Editing a minibinder against a DUF2442 domain-containing protein

The starting design was a 90-residue minibinder that laid three helices and their connecting loops against a DUF2442 domain-containing protein from Alphaproteobacteria. All structures and binding changes here were computed, not measured.

Target: MLVELRSGASVSFPVDKVQDLANARDEDLAEVEIVGDGIGLHWERLDVDFAVAGLAAGIFGTAKYMAA

Starting design: MSEAAKRAVYRRFFRKYFRRVIALRGGGKLDKIAPPSREEMRLLEQVQEESREELRGLPFSDLSGEELALLGRAFLEVQEEEVRRARAAQ

The predicted pose of the binder on its target:
């Protein structure tokens, strides 16, 4: 999944590996909001949040989720 | 601004954030500290606003790919450091 920031830079992540997003419908994934001018992402329909810094670091879920 | 200077700013910012997250959780559930809950995302926004002056040269809406990678590394480093510190205090 690719999310474009205001600067034109992009955050890219494998949505199928991301906790709470992996089984989401495409229409719900498309309803992503940019929080704090790029500090975070919020999926309103899923009530899911991720820090952009975390996604950039490859943190796609809790430690338990990532270990599985 | 040098890479080292940017890293220092990002680390100070995330240190403030993670300390508040850990306090909010009361020292529990540290194995689940990331990704943030909705409330923890609001804390991130709050710390961003409180750090506005410190962050003036590093807006989150205007990050290069290199700055984004540095941001991610700083986030991970500080998370590990602050969780370790909190567990040692238990």
């Amino acid at each position: 999944m690719l999310v474009e920031l205001r600067s034109g830079a992009s955050v890219s992540f494998p949505v199928d590996k991301v906790q709470d997003l992996a089984n989401a419908r495409d229409e719900d994934l498309a309803e992503v909001e940019i929080v704090g001018d790029g500090i975070g992402l919020h999926w309103e329909r899923l009530d899911v949040d991720f820090a952009v810094a975390g996604l950039a670091a490859g943190i796609f879920g809790t430690a338990k989720y990532m270990a599985a | 601004m040098s890479e080292a200077a940017k890293r220092a700013v990002y680390r100070r910012f995330f240190r403030k954030y993670f300390r508040r997250v850990i306090a909010l959780r009361g020292g529990g559930k540290l194995d689940k500290i990331a990704p943030p809950s909705r409330e923890e995302m609001r804390l991130l926004e709050q710390v961003q606003e409180e750090s506005r002056e410190e962050l003036r040269g590093l807006p989150f809406s205007d990050l290069s790919g290199e700055e984004l990678a540095l941001l991610g590394r700083a986030f991970l480093e500080v998370q590990e450091e602050e969780v370790r510190r909190a567990r040692a205090a238990q």

The binder's second helix lay along the target's strands, with binder Met41 against target Val35, Gly40, Asp49 and Phe50, and binder Arg38 in a salt bridge with target Asp49. Binder Phe13, Leu44, Gln48 and Phe60 gathered around target Ile39. The third helix covered an alanine-rich patch, while the loop before the second helix ran past target Phe50 and Gly61 to Ala63.

With Ala34→His, Glu45→Met and Gly72→Leu together, the binder was predicted to bind far less tightly. Loop residue Ala34 had grazed target Ile59, Gly61 and Thr62, second-helix Glu45 had rested on target Val35, and third-helix Gly72 had skimmed the alanine patch. No reliable pose emerged afterward. Crowding where small residues became bulky is plausible, but no single edit could be blamed. The start remained the working design.

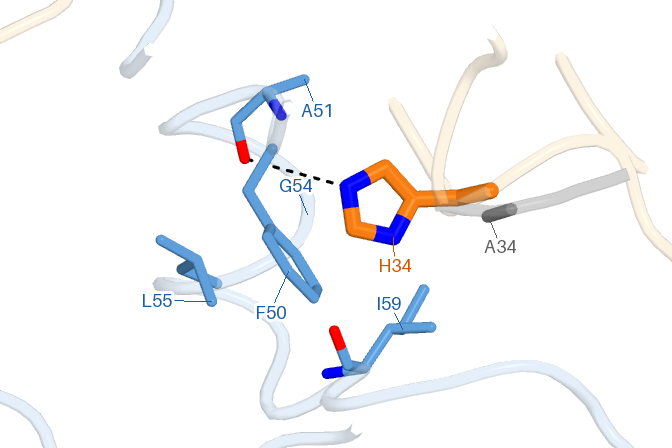
Ala34→His near target Phe50, Ala51 and Ile59, with the old side chain gray, the new one orange and target residues blue. Each close-up shows one of several predicted models, with close polar atoms joined by dashes; some don't hold up in repeat predictions, and the text doesn't count them.

The next edit was Lys32→Asp, and the computed verdict was that it stabilized binding. Both versions of this loop residue touched target Thr62, but aspartate added a hydrogen bond to the backbone of target Ala63, while binder Asp31 lost its own bond there. A short carboxylate can accept a hydrogen bond from a backbone amide, which lysine's side chain cannot, and that may explain the gain. Asp32 was carried forward.

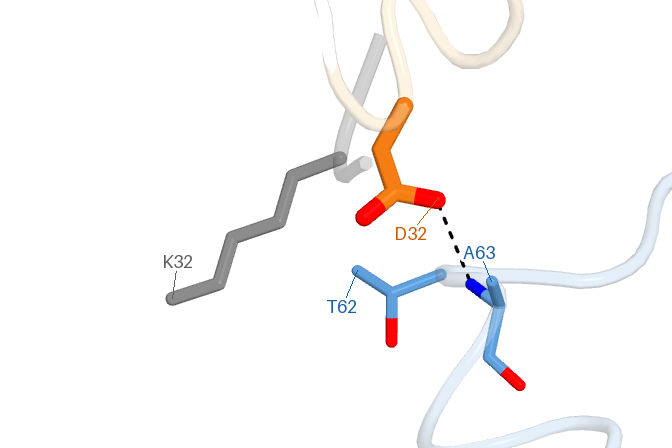
Lys32→Asp beside target Thr62 and Ala63.

The Leu68→His design was expected to associate about as readily as the working design. Histidine kept the third helix's contact with target Ala56, and binder Asp62 gained a backbone hydrogen bond with target Ser10. The extra bond brought no evident benefit, and Leu68 stayed.

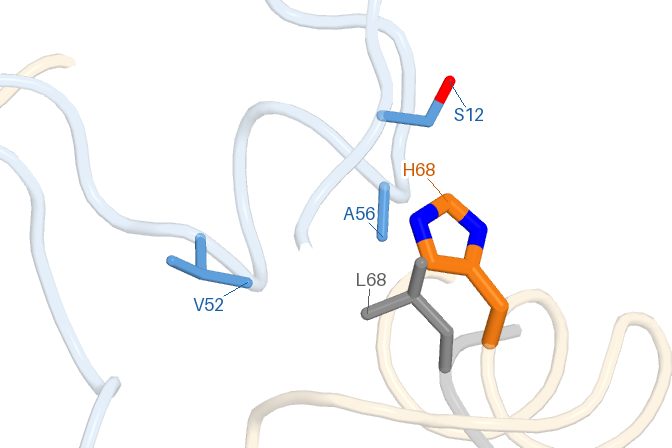
Leu68→His with target Ser12, Val52 and Ala56.

For Glu45→Ile, modelled binding came out level with the working design. Glutamate had leaned on target Val35 from the second helix, and isoleucine reached target Gly36 as well. A branched hydrocarbon is a reasonable neighbor for valine, but glutamate's own methylene groups may already have served. The edit was not kept.

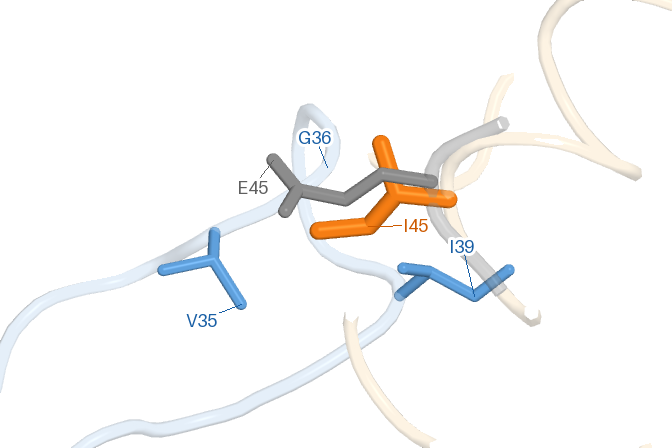
Glu45→Ile with target Val35, Gly36 and Ile39.

With Phe75→Tyr, the binder was predicted to hold the target about as tightly. Either ring extended from the third helix over target Ala51, Ala53, Gly54 and Ile59, where mostly small residues leave room for an aromatic face. The hydroxyl found no hydrogen-bond partner on the target, and phenylalanine stayed.

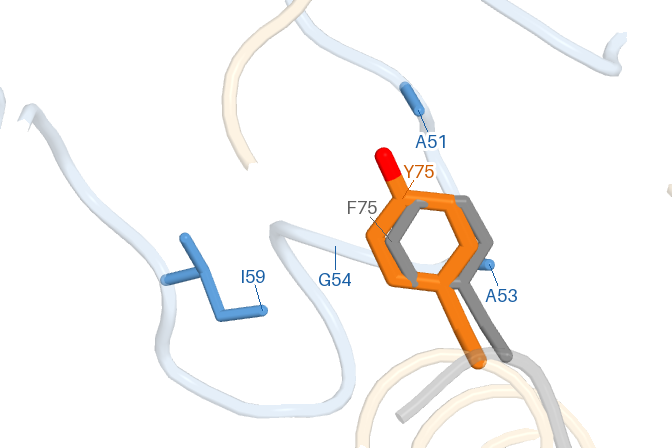
Phe75→Tyr with target Ala51, Ala53, Gly54 and Ile59.

Then came Phe60→Pro, computed to be neutral for binding. The binder's loop phenylalanine had contacted target Gly38 and Ile39, whereas proline only brushed target Ser7. Binder Glu45 also picked up target Gly36. The ring seemed dispensable, perhaps because other side chains still covered target Ile39, but the working design retained it.

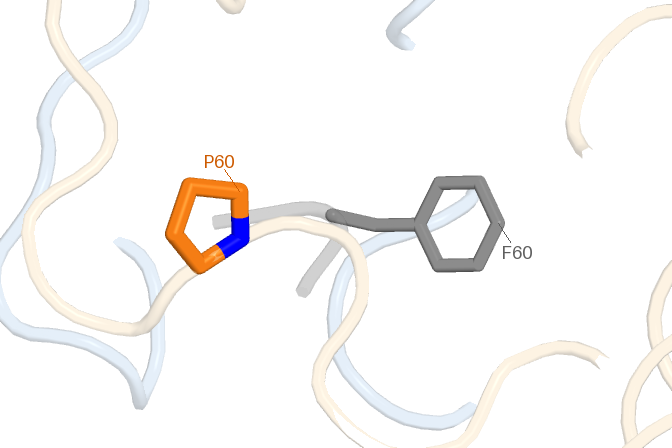
Phe60→Pro, with the old binder laid onto the new pose and no target residue close enough to draw.

The Arg38→His design was modelled as associating about as readily as the working design. Histidine, on the second helix, stayed against target His42 and replaced the salt bridge to target Asp49 with a hydrogen bond. That suggested a polar partner could suffice there without a full positive charge. Arg38 remained.

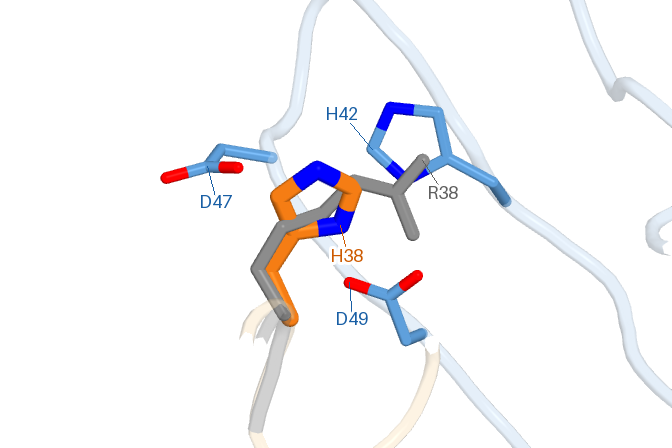
Arg38→His with target His42, Asp47 and Asp49.

For Gln46→Glu, the predicted result was parity with the working design. Neither side chain made lasting contact with the target from this second-helix position, so the new charge presumably had little to act on. The edit was left behind.

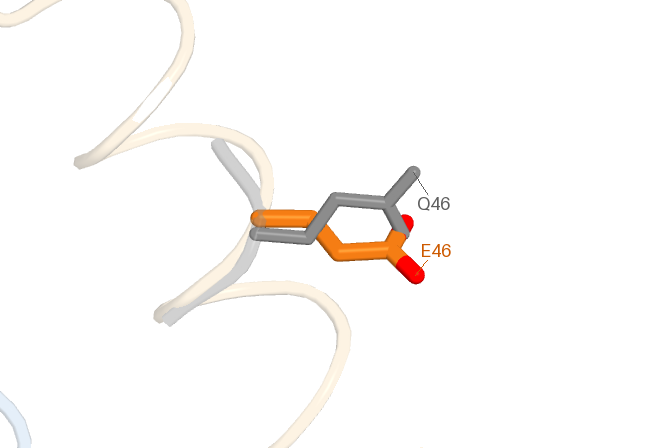
Gln46→Glu, with no target residue near enough to show.

With Leu71→Arg, the binder was predicted to bind more tightly. Leucine had sat against target Ala53 from the third helix, and arginine hardly touched it, so the local contacts did not explain the gain. Elsewhere, binder loop residue Leu63 settled onto target Leu5, Ala9 and Ser10, suggesting an indirect benefit from covering that strand surface. Arg71 joined Asp32 in the working design.

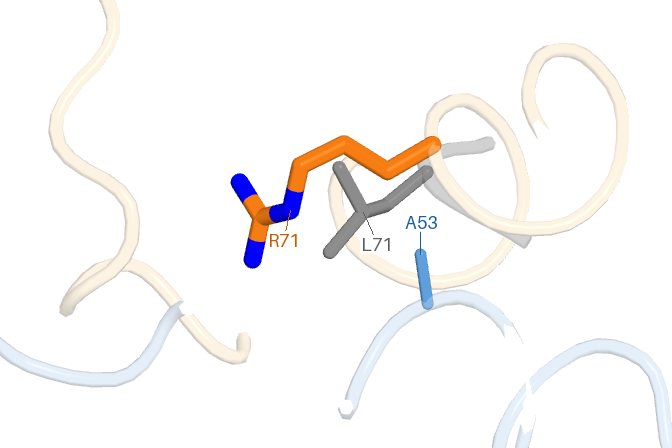
Leu71→Arg beside target Ala53.

The next design combined Pro36→Leu, Arg38→Lys and Gln48→Leu, which were computed to destabilize binding. In the loop, Leu36 added a backbone hydrogen bond with target Asp49 and contact with target Ala51. On the second helix, Lys38 paired with target Asp47, abandoning target Asp49 and His42. Leu48 kept glutamine's neighbors but could not make its hydrogen bond to the backbone of target Gly36. The lost polar contacts may have outweighed the additions, though the edits were not separated. None was kept.

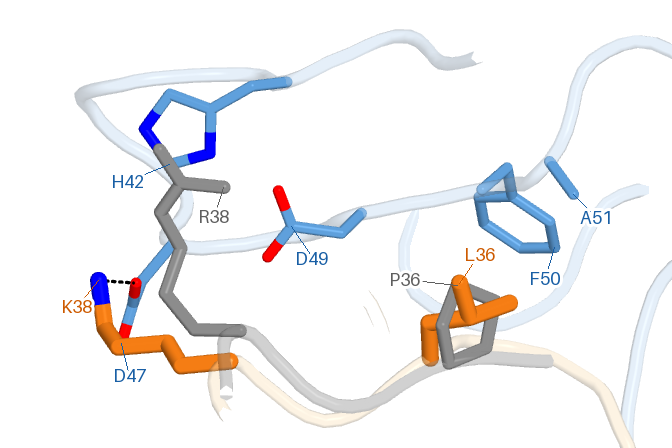
Pro36→Leu and Arg38→Lys with target His42, Asp47, Asp49, Phe50 and Ala51.

A design carrying Arg38→Ala, Met41→Phe and Phe60→Asp was expected to associate far less readily than the working design. It gave no dependable pose, leaving only the old contacts to reason from. Alanine removed the charge paired with target Asp49, a rigid ring replaced the flexible methionine lying among the target's strand residues, and aspartate brought charge to a position that had faced target Ile39. Any of these could have contributed, and all were dropped.

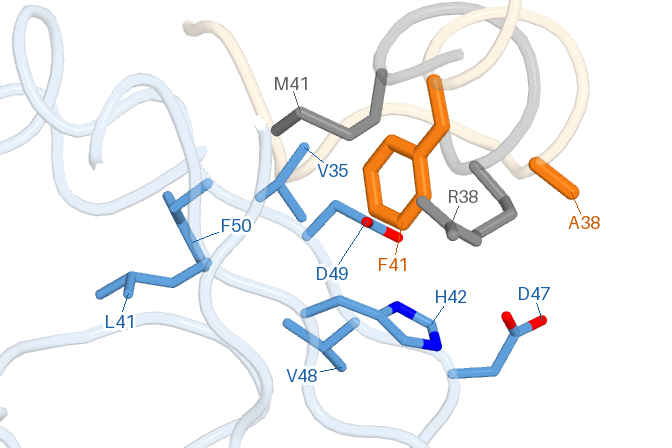
Met41→Phe and Arg38→Ala laid onto the earlier pose, with target Val35, His42, Asp49 and Phe50.

When Phe75→Tyr was tried again, now alongside Arg71, modelled binding was on a par with the working design. The ring covered the same patch as before. Binder Leu76 gained contact with target Ile59 and binder Asp32 lost its bond to target Ala63, among shifts that had little net effect. Phe75 stayed.

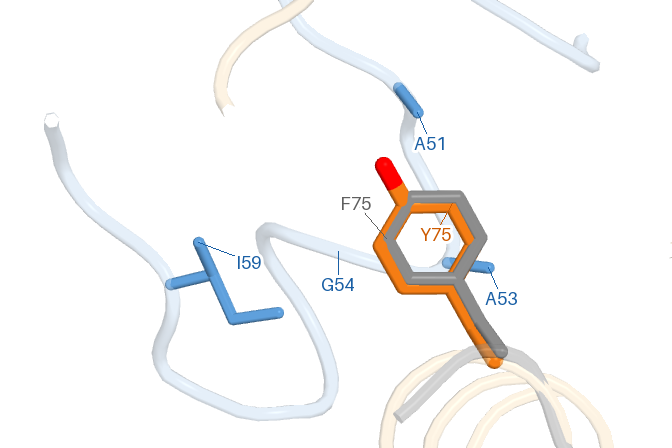
Phe75→Tyr in the Arg71 background, with target Ala51, Ala53, Gly54 and Ile59.

With Ala34→Gly, Pro35→Arg and Pro36→Met, the binder was predicted to grip the target more tightly. Pro35 had touched target Ile59 and Gly61. Arg35 stretched along target Gln19, Val48, Phe50, Gly61 and Thr62, formed a salt bridge with target Asp20 and hydrogen-bonded to the backbone of target Asp49. Met36 preserved proline's contacts with target Asp49 and Phe50, while Gly34 made only glancing contact where alanine had rested on target Ile59.

Arginine suits such a mixed surface, with a long hydrocarbon stem and a charged tip that donates hydrogen bonds. Adding glycine and removing prolines may also have let the loop adjust, so the credit belonged to the set. Nearby, the bond to target Ala63 passed from binder Asp32 back to binder Asp31. All three edits were carried forward.

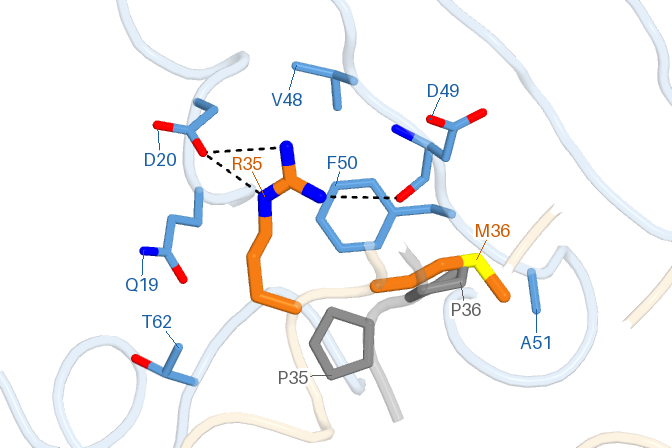
Pro35→Arg and Pro36→Met with target Gln19, Asp20, Val48, Asp49 and Phe50.

Next were Gly34→Ser, Met36→Gln and Phe60→Pro, computed to be strongly destabilizing for binding. Ser34 and Gln36 hydrogen-bonded to the backbones of target Gly61 and Ala51, respectively, but methionine's contacts with target Asp49 and Phe50 disappeared. In the other loop, Pro60 lost hold of target Ile39, binder Ser61 lost its backbone bond with target Asp37, and binder Leu63 left target Ala9 and Ser10. Phe60→Pro alone had been neutral in an earlier background, so the cost may have come from its companions or from the changed context. The working design stood.

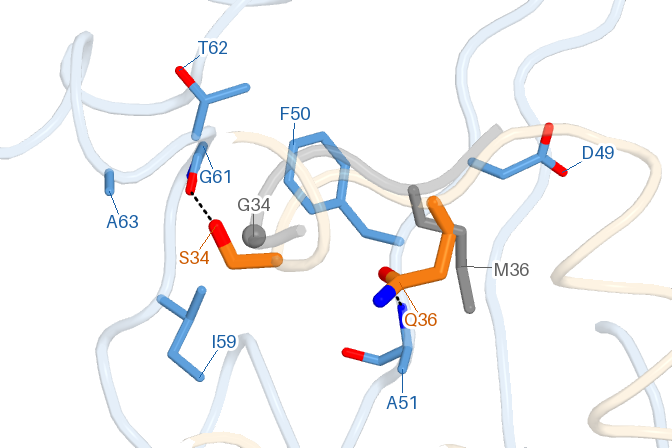
Gly34→Ser and Met36→Gln with target Asp49, Phe50, Ala51 and Gly61.

The design with Gly34→Asp, Gln48→Arg and Leu63→Tyr was predicted to associate less readily than the working design. It also sat differently on the target. Asp34 met target Thr62 and bonded to the backbone of target Ala63, but Arg48 gave up target Gly36 and Ile39 and merely skirted the alanine patch. Tyr63 left leucine's site on target Leu5 and Ala9 to Val11 for target Pro14 and the target's own Phe60, bonding to the backbone of target Ser12. The larger side chains may not have fitted the earlier pose, and none was adopted.

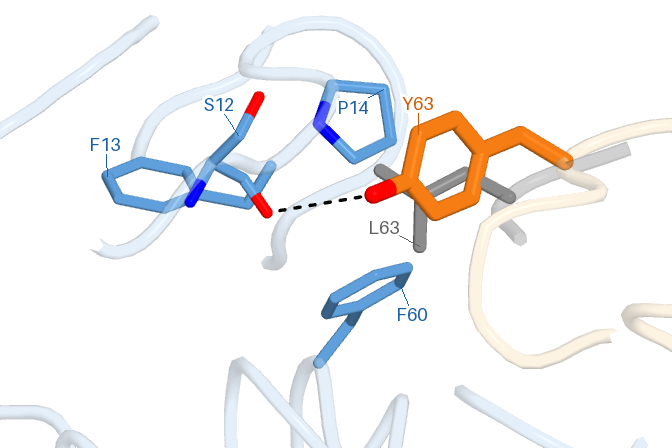
Leu63→Tyr, with the old binder laid onto the new pose near target Ser12, Phe13, Pro14 and Phe60.

For Asp31→Tyr, Glu45→Leu and Phe75→Trp, computed binding roughly matched the working design. Tyr31 kept the bond to target Ala63, understandably, since it ran between backbones. Leu45 still met target Val35, and Trp75 covered target Ala51, Ala53 and Gly54 but lost target Ile59. Extra hydrophobic bulk seemed to buy nothing overall, and the edits were set aside.

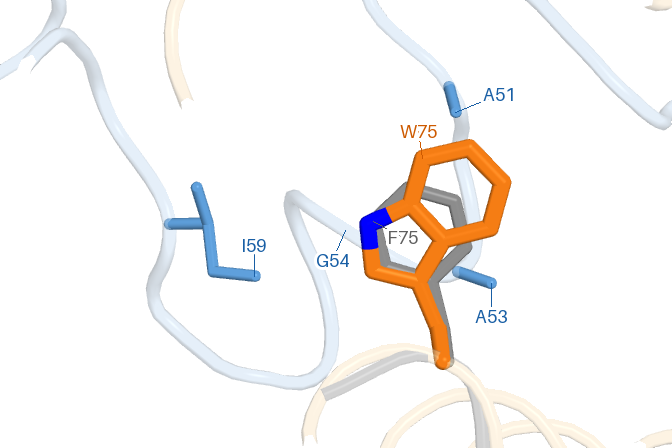
Phe75→Trp with target Ala51, Ala53, Gly54 and Ile59.

With Leu68→Met, the binder was expected to bind about as tightly as before. The third-helix side chain moved from target Ala56 to target Val52, apparently an even trade between nonpolar contacts. Leu68 was retained.

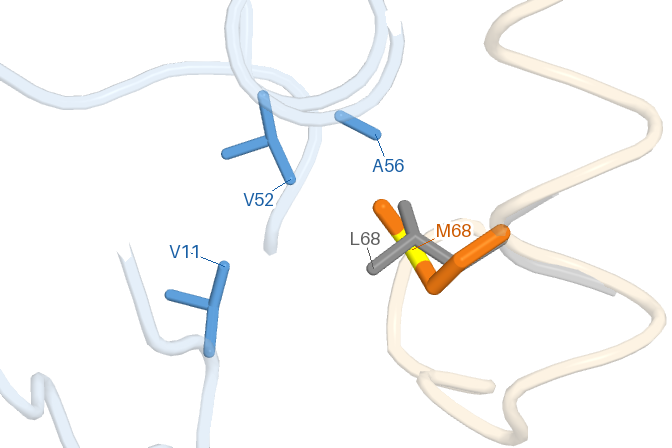
Leu68→Met with target Val11, Val52 and Ala56.

The best design overall carried Lys32→Asp, Ala34→Gly, Pro35→Arg, Pro36→Met and Leu71→Arg. Its interface was modelled with confidence, and its predicted binding was far better than that of the start.

Final design: MSEAAKRAVYRRFFRKYFRRVIALRGGGKLDDIGRMSREEMRLLEQVQEESREELRGLPFSDLSGEELALRGRAFLEVQEEEVRRARAAQ

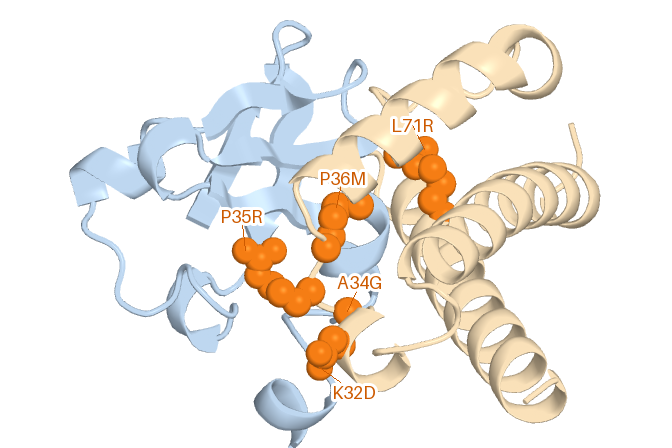
The final complex, with the target pale blue, the binder pale orange and side chains that differ from the start as orange spheres.

For this target, the predictions favored a binder loop with aspartate at 32, near target Thr62 and Ala63, followed by Gly34, Arg35 and Met36 as a set. That combination put a long, positive side chain on target Asp20 and a nonpolar one on target Phe50. They also favored arginine at 71, possibly because it helped binder Leu63 settle on the target's early strands. The rest of the modelled interface rested on binder Met41 against the strands, binder Phe13 and Leu44 around target Ile39, hydrogen bonds from binder Gln48 and the Ser61 backbone to target Gly36 and Asp37, and an aromatic ring at binder 75 over the alanine patch.

Binder positions 45, 46 and 68 tolerated the single edits tried, as did 38 with histidine and 60 with proline, all without predicted gain. The things to avoid were seen only in combinations, so each is tentative: added bulk at 34, 41, 63 or 72, glutamine at 36, and giving up the hydrogen bond at 48. New hydrogen bonds did not ensure better predicted binding when established contacts were lost along the way.